Sequence of the target, the protein component of ribonuclease P from Desulfovibrionales: MSRLAWNKERRLLRSPEFKACYEQGKKHFTRSFILFILKRSSPGPGIRLGLTVSKKMGHAVARNRIKRVVREYFRLHQFDFDLPLDVVVVPKRNLEAKQLTLALATEEFTPLLSRLRAEAAAS

Sequence of the starting design, an 89-residue minibinder: MEGLSPKDKALFAAIENLVLIGLIQAESEEEREELKRRIRENPKSALVELAEEYEDDFEMYGRDNGLEISPEDAARVLDNNPELIKLLQ

Folding the sequences together gives this model.
Amino acid sequence: MSRLAWNKERRLLRSPEFKACYEQGKKHFTRSFILFILKRSSPGPGIRLGLTVSKKMGHAVARNRIKRVVREYFRLHQFDFDLPLDVVVVPKRNLEAKQLTLALATEEFTPLLSRLRAEAAAS
Amino acid sequence: MEGLSPKDKALFAAIENLVLIGLIQAESEEEREELKRRIRENPKSALVELAEEYEDDFEMYGRDNGLEISPEDAARVLDNNPELIKLLQ
């Protein structure tokens, strides 16, 4: 458990960090999500994750479930995709929070992150 | 931004981030243009609605700058600084 801990260094917590992803990052789409991904010049600590969840996604319980599942995905895979990326994840309006599972998140995020990992290795 | 208090500078920065979030997360060009129209025509109302929609993010932006803010604060900077509307368009 401890080596899969997700500490605050891996979270985007400050507005300039979110702004940089939105303005300078590349926009990626999955079926249920938009991801804004910015390559950092500094290498660690790997992927840092931010979340923006509109209140149109539902009540607080629903929004917190979305945040929890997305965070869990990135926590479990933090060493699979040890890349210097700042990532902001935004659920699309078609996502129903109660249908979001770790399996669905894996299905949507892993192909994208695997492609980015392959691109980083080739450069 | 010269002449703004530190509190008003921080509030305006949070508002700029809200507008950015609304524009880039629009799922269609029609949705993006409608938001631009609302900001142009009724900026205070549009900003409060954005802050309500993205309340968690807006509060985070405030805390990043040492402010405790809520959605109704989103329009207040324009009450005292109406010229800032042009920077949001």

The target site had a largely nonpolar centre, formed by helix residues F18 and Y22 and strand residues I34, F36, T52 and V90. Around it lay E23 and many basic residues, including R14, K19, K27, K55, K56, K67, K92 and R93. Each variant was ranked against the parent sequence, meaning the best design up to that point. All structures and outcomes were computed, and none was tested experimentally.

## Trial 1: L20K and M60E

Binder L20 rested against target Y22 and E23, and binder M60 against target L13 and F18. The L20K/M60E variant showed reduced predicted binding and was set aside. It could not be placed reliably on the target. Charging two nonpolar contacts at once may have been too costly, but their effects were not separated.

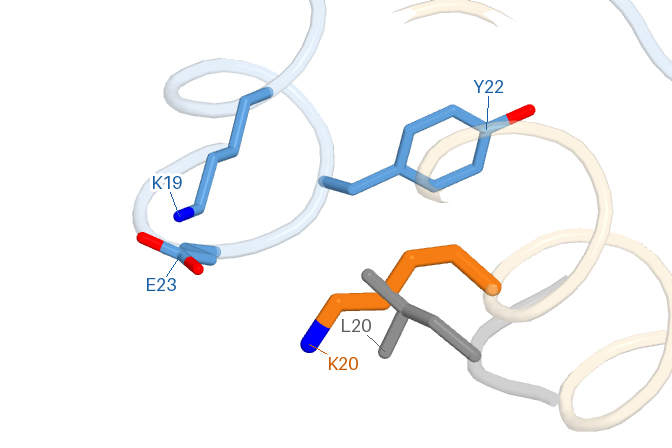
L20K beside target K19, Y22 and E23, with the old side chain in gray, the new one in orange and target residues in blue. Each close-up shows one of several predicted models, with close polar atoms joined by dashes; the discussion ignores those that don't recur across predictions.

## Trial 2: R32T

R32, in binder helix 2, had no stable contact with the target. R32T was predicted to be on par with the parent sequence, which was retained. Threonine found no partner either, suggesting that this position contributed little.

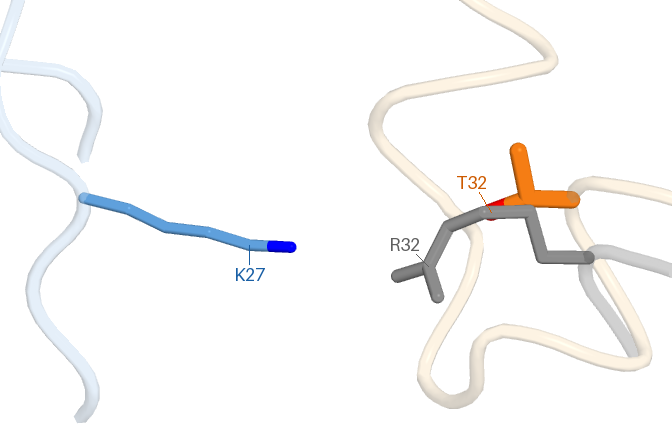
R32T, shown with target K27.

## Trial 3: L20E and A26W

These changes replaced binder L20, which lay on target Y22 and E23, and A26, a binder loop residue without a regular partner. Predicted affinity hardly moved, and neither was kept. E20 sat near the like-charged target E23, while W26 leaned on target R93 and binder N17 gained a hydrogen bond to target K19. The new contacts may have offset the repulsion.

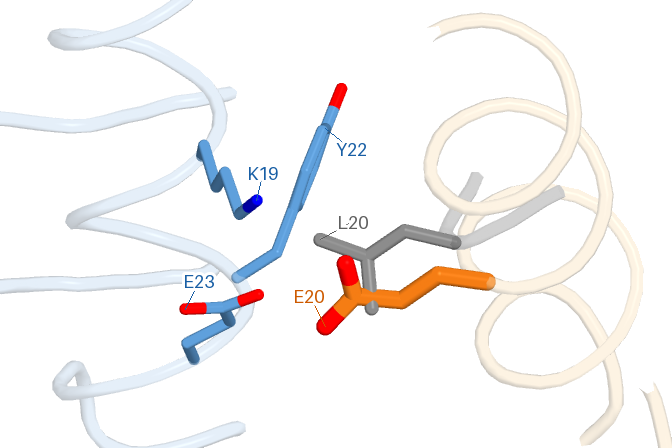
L20E among target K19, Y22 and E23.

## Trial 4: I24A

I24, in binder helix 1, touched target Y22 and F36 and made a backbone hydrogen bond to target K27. I24A was predicted to make a better binder and entered the parent sequence. Alanine retained only the F36 contact in this model, so the contacts did not explain the gain; a smaller residue may have eased crowding.

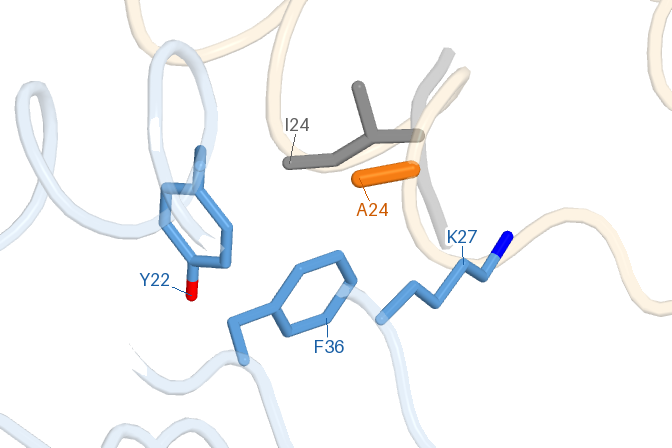
I24A with target Y22, K27 and F36.

## Trial 5: D56E and D57E

In binder helix 4, D56 formed a salt bridge with target K67, and D57 grazed target L51 and T52. Tighter binding was computed with both lengthened to glutamate, and both changes were carried forward. E56 kept the bridge, E57 settled against T52, and binder Q25 gained a hydrogen bond to target Y22. Greater reach at unchanged charge may have helped at either position.

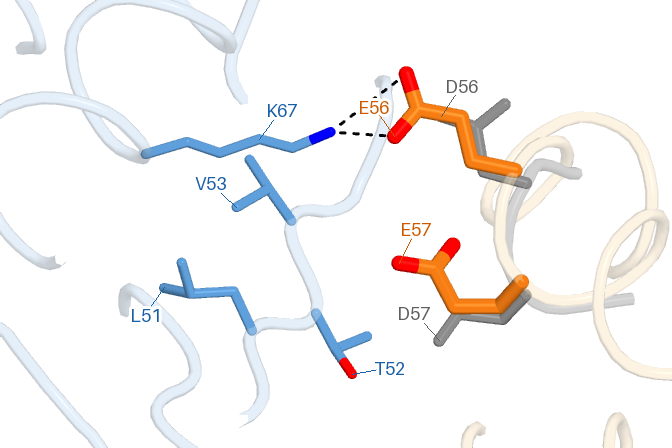
D56E and D57E with target L51, T52, V53 and K67.

## Trial 6: E27W and E57H

Binder loop residue E27 lay against target K92 and R93, holding the latter by a salt bridge and a hydrogen bond to its backbone; binder E57 touched target T52. The variant showed reduced binding in the prediction and was dropped. W27 preserved the packing but neither polar link, H57 moved to target F18, and binder A26 lost its backbone hydrogen bond to target K27. The weakened hold on R93 was a plausible cause, though not an isolated one.

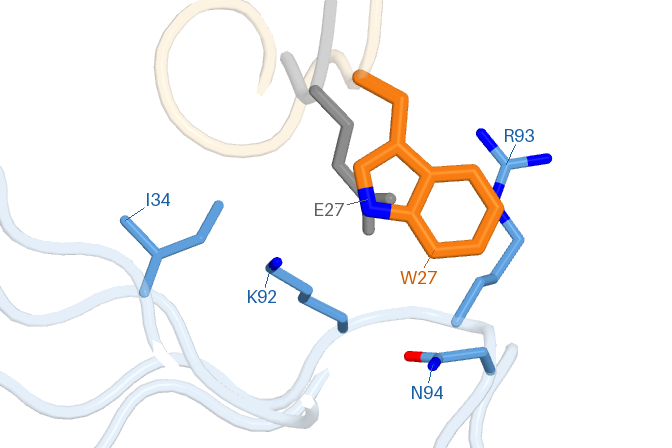
E27W near target I34, K92, R93 and N94.

## Trial 7: E53K

E53, in binder helix 3, made a hydrogen bond to target S54, a backbone pairing with target K55 and a salt bridge with target K56. E53K gave a far poorer predicted binder and was rejected. No reliable arrangement of the complex emerged, probably because a positive charge now faced a lysine-rich surface.

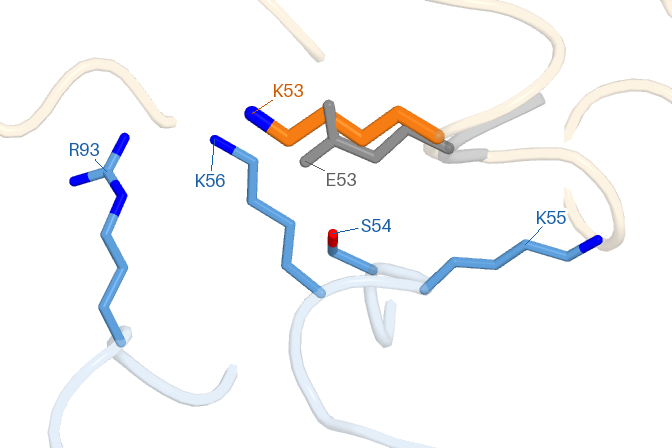
E53K with target S54, K55, K56 and R93.

## Trial 8: A26Q and E57A

Binder A26 bonded through its backbone to target K27, and binder E57 rested on target T52. The predicted outcome was essentially no change in affinity, so the parent sequence stood. Q26 kept the bond, which needs no particular side chain, while A57 lost touch with the target. The T52 contact therefore seemed dispensable, unless Q26 compensated.

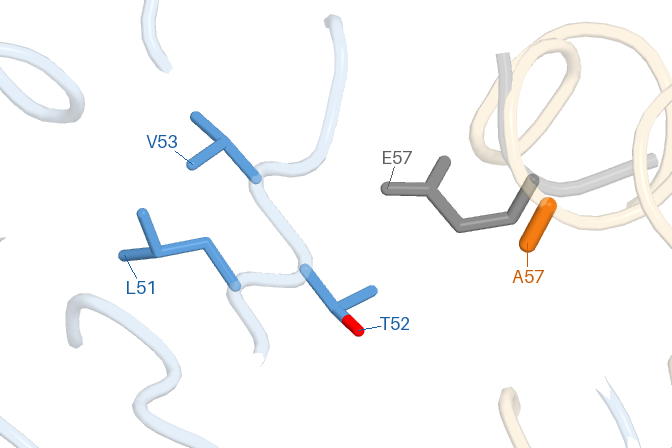
E57A beside target L51, T52 and V53.

## Trial 9: E31R and E52Q

E31, in binder helix 2, formed a salt bridge with target R93, whereas binder E52 only brushed target K55. Together the changes were predicted to leave a poorer binder and were discarded. Q52 remained marginal, but R31 lay against R93, and binder E27 lost its own bridge to that arginine. Repulsion there was the likelier explanation.

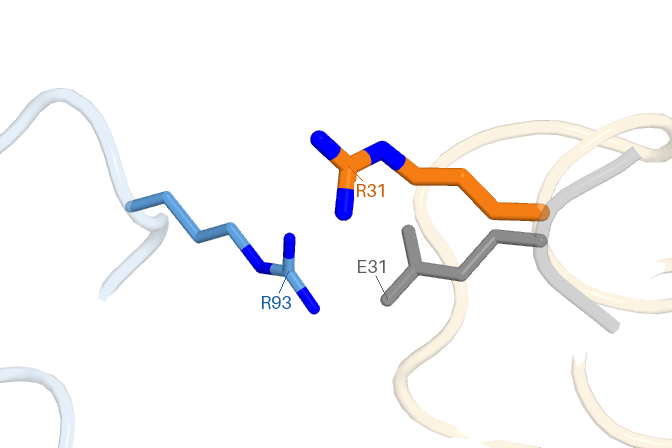
E31R next to target R93.

## Trial 10: A24L

In the current parent sequence, A24 touched target Y22 and F36 and bonded through its backbone to target K27. Weaker binding was computed for A24L, so alanine stayed. Leucine kept these contacts, but the hydrogen bonds from binder Q25 to target Y22 and from binder A26 to target K27 disappeared, suggesting that its bulk displaced its neighbours.

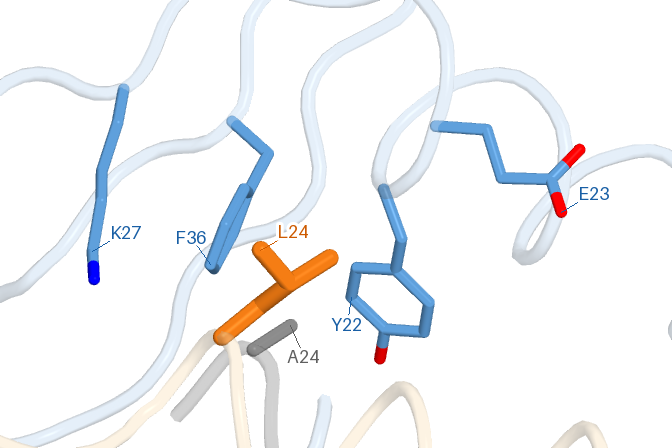
A24L with target Y22, E23, K27 and F36.

## Trial 11: L20K

Binder L20, lying across target K19, Y22 and E23, was now changed to lysine alone. The variant showed greatly improved predicted binding and became the parent sequence. K20 touched only Y22, and helix 1 rearranged its contacts: binder A13 and N17 met target K19 and Y22 respectively, while binder A24 left its former partners. This reseating may explain the gain. Trial 1 had differed in carrying M60E and lacking the changes since adopted.

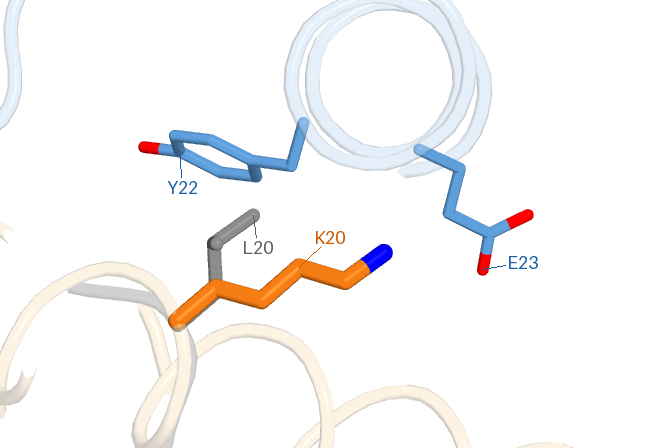
L20K with target Y22 and E23, the old binder superimposed on the new pose.

## Trial 12: A24I

Binder A24, now resting on target I34, was returned to isoleucine. The result was predicted to bind far more poorly and was not kept. I24 reached target Y22 and F36 and binder K20 bridged to target E23, but the contacts of binder A13 and N17 vanished. As with leucine, bulk here appeared to disturb the surrounding helix.

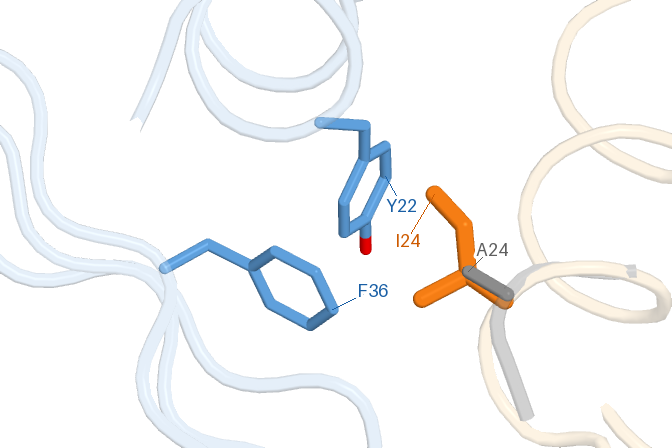
A24I with target Y22 and F36, the old binder superimposed on the new pose.

## Trial 13: E53W and E56Q

Binder E53 engaged target S54, K55, K56 and R93, and binder E56 paired with target K67. A large loss of affinity was predicted, and the parent sequence remained. W53 kept the backbone bond to K55 and touched K56, but lost the salt bridges and the S54 hydrogen bond; Q56 scarcely reached K67, and the binder shifted. Removing two acids from this basic surface was the probable cause, with their shares unresolved.

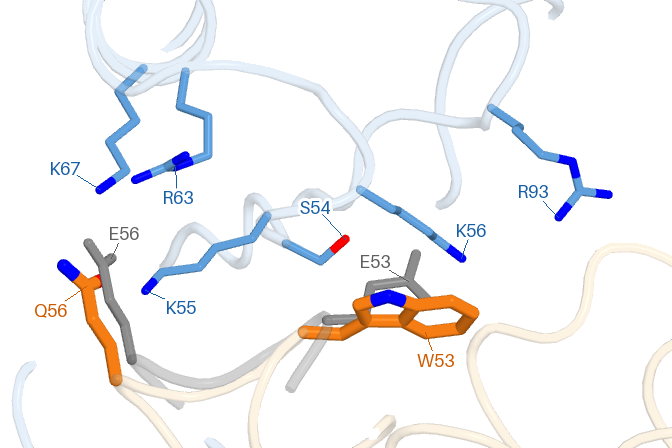
E53W and E56Q with target S54, K55, K56, R63, K67 and R93.

## Trial 14: E52D and E55L

Binder E52 skimmed target K55, while E55, in binder helix 4, formed a salt bridge with it. Much weaker binding was computed for the pair, which was dropped. D52 took over the bridge, L55 lay against the lysine, and binder A13 and N17 again lost their contacts. A bridge from position 52 apparently could not substitute for one from 55.

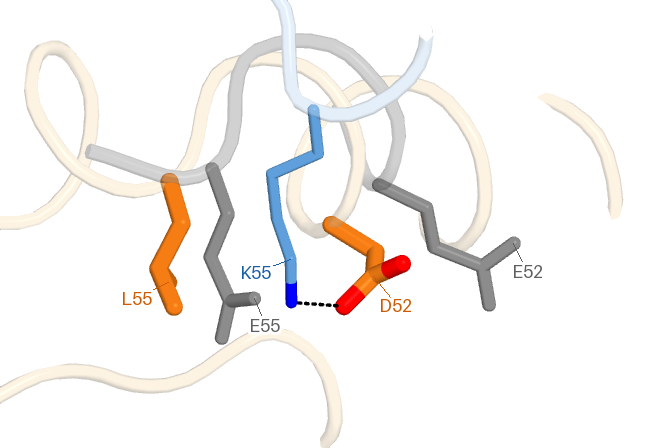
E52D and E55L around target K55.

## Trial 15: K20L and Q25V

Binder K20 touched target Y22; binder Q25 lay against target I34, K92 and R93 and hydrogen-bonded to the target backbone at P91 and R93. The variant showed improved modelled binding and became the parent sequence. The binder shifted, with V25 on target V90, L20 across target K19, Y22 and E23, and binder A24 back on target Y22, K27 and F36. Since K20L merely undid trial 11, this sequence differed from that trial's parent only by Q25V, pointing to a benefit from valine's nonpolar fit.

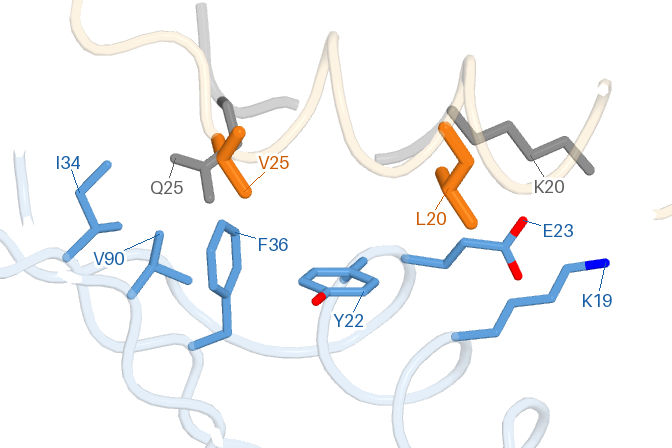
Q25V and K20L with target K19, Y22, E23, I34, F36 and V90, the old binder superimposed on the new pose.

## Trial 16: E52D

Binder E52, still at the edge of target K55, was shortened on its own. E52D was predicted to bind about as well as the parent sequence and was not adopted. Aspartate bridged to K55 without evident benefit. This implicated E55L in trial 14, although the parent sequences differed.

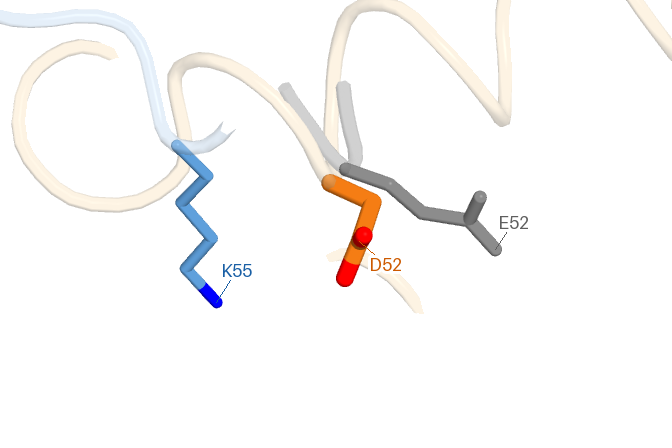
E52D beside target K55.

## Trial 17: E55W

Binder E55 lay along target K55 and paired with its charge. E55W was predicted to leave a poorer binder, so glutamate stayed. Tryptophan hardly reached the lysine, and a new contact between binder Y61 and target S15 apparently did not make up for the lost salt bridge.

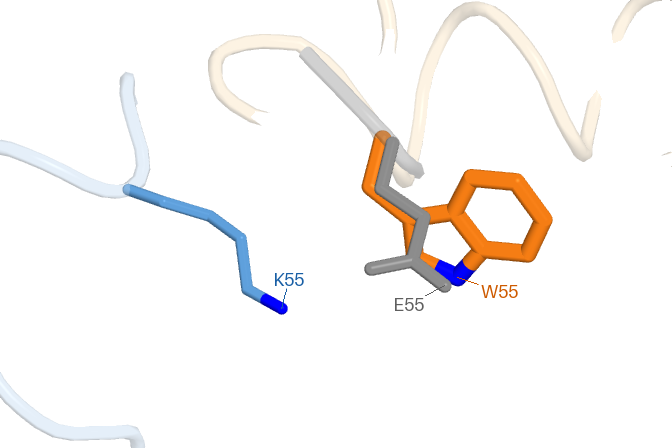
E55W beside target K55.

## The resulting design and the target's preferences

The best design came from trial 15. It carried I24A, Q25V, D56E and D57E and ranked far above the start, with a confidently predicted interface.

Its sequence: MEGLSPKDKALFAAIENLVLIGLAVAESEEEREELKRRIRENPKSALVELAEEYEEEFEMYGRDNGLEISPEDAARVLDNNPELIKLLQ

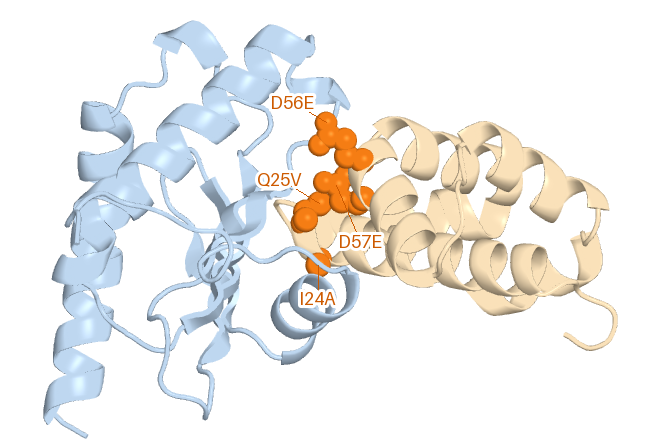
The final complex, with the target in pale blue, the binder in pale orange and side chains differing from the start as orange spheres.

The predictions favored compact nonpolar residues where binder helix 1 crossed the centre of the site: alanine at 24, rather than leucine or isoleucine, against target Y22 and F36, and valine at 25 against target V90. Binder position 20 accepted leucine or lysine, depending on its neighbours, while 26, 32 and 52 seemed tolerant of the changes tried.

Around that centre they favored acids facing the target's basic residues: binder E27 and E31 at target R93, binder E53 at target S54 and K56, binder E55 at target K55, and binder E56 at target K67. Binder D64 also paired with target R14 but was never varied. The evidence was most direct for E53 and E55, each changed alone. Every variant that neutralized or reversed one of these acids ranked lower, making such changes, along with bulk at position 24, the main ones to avoid.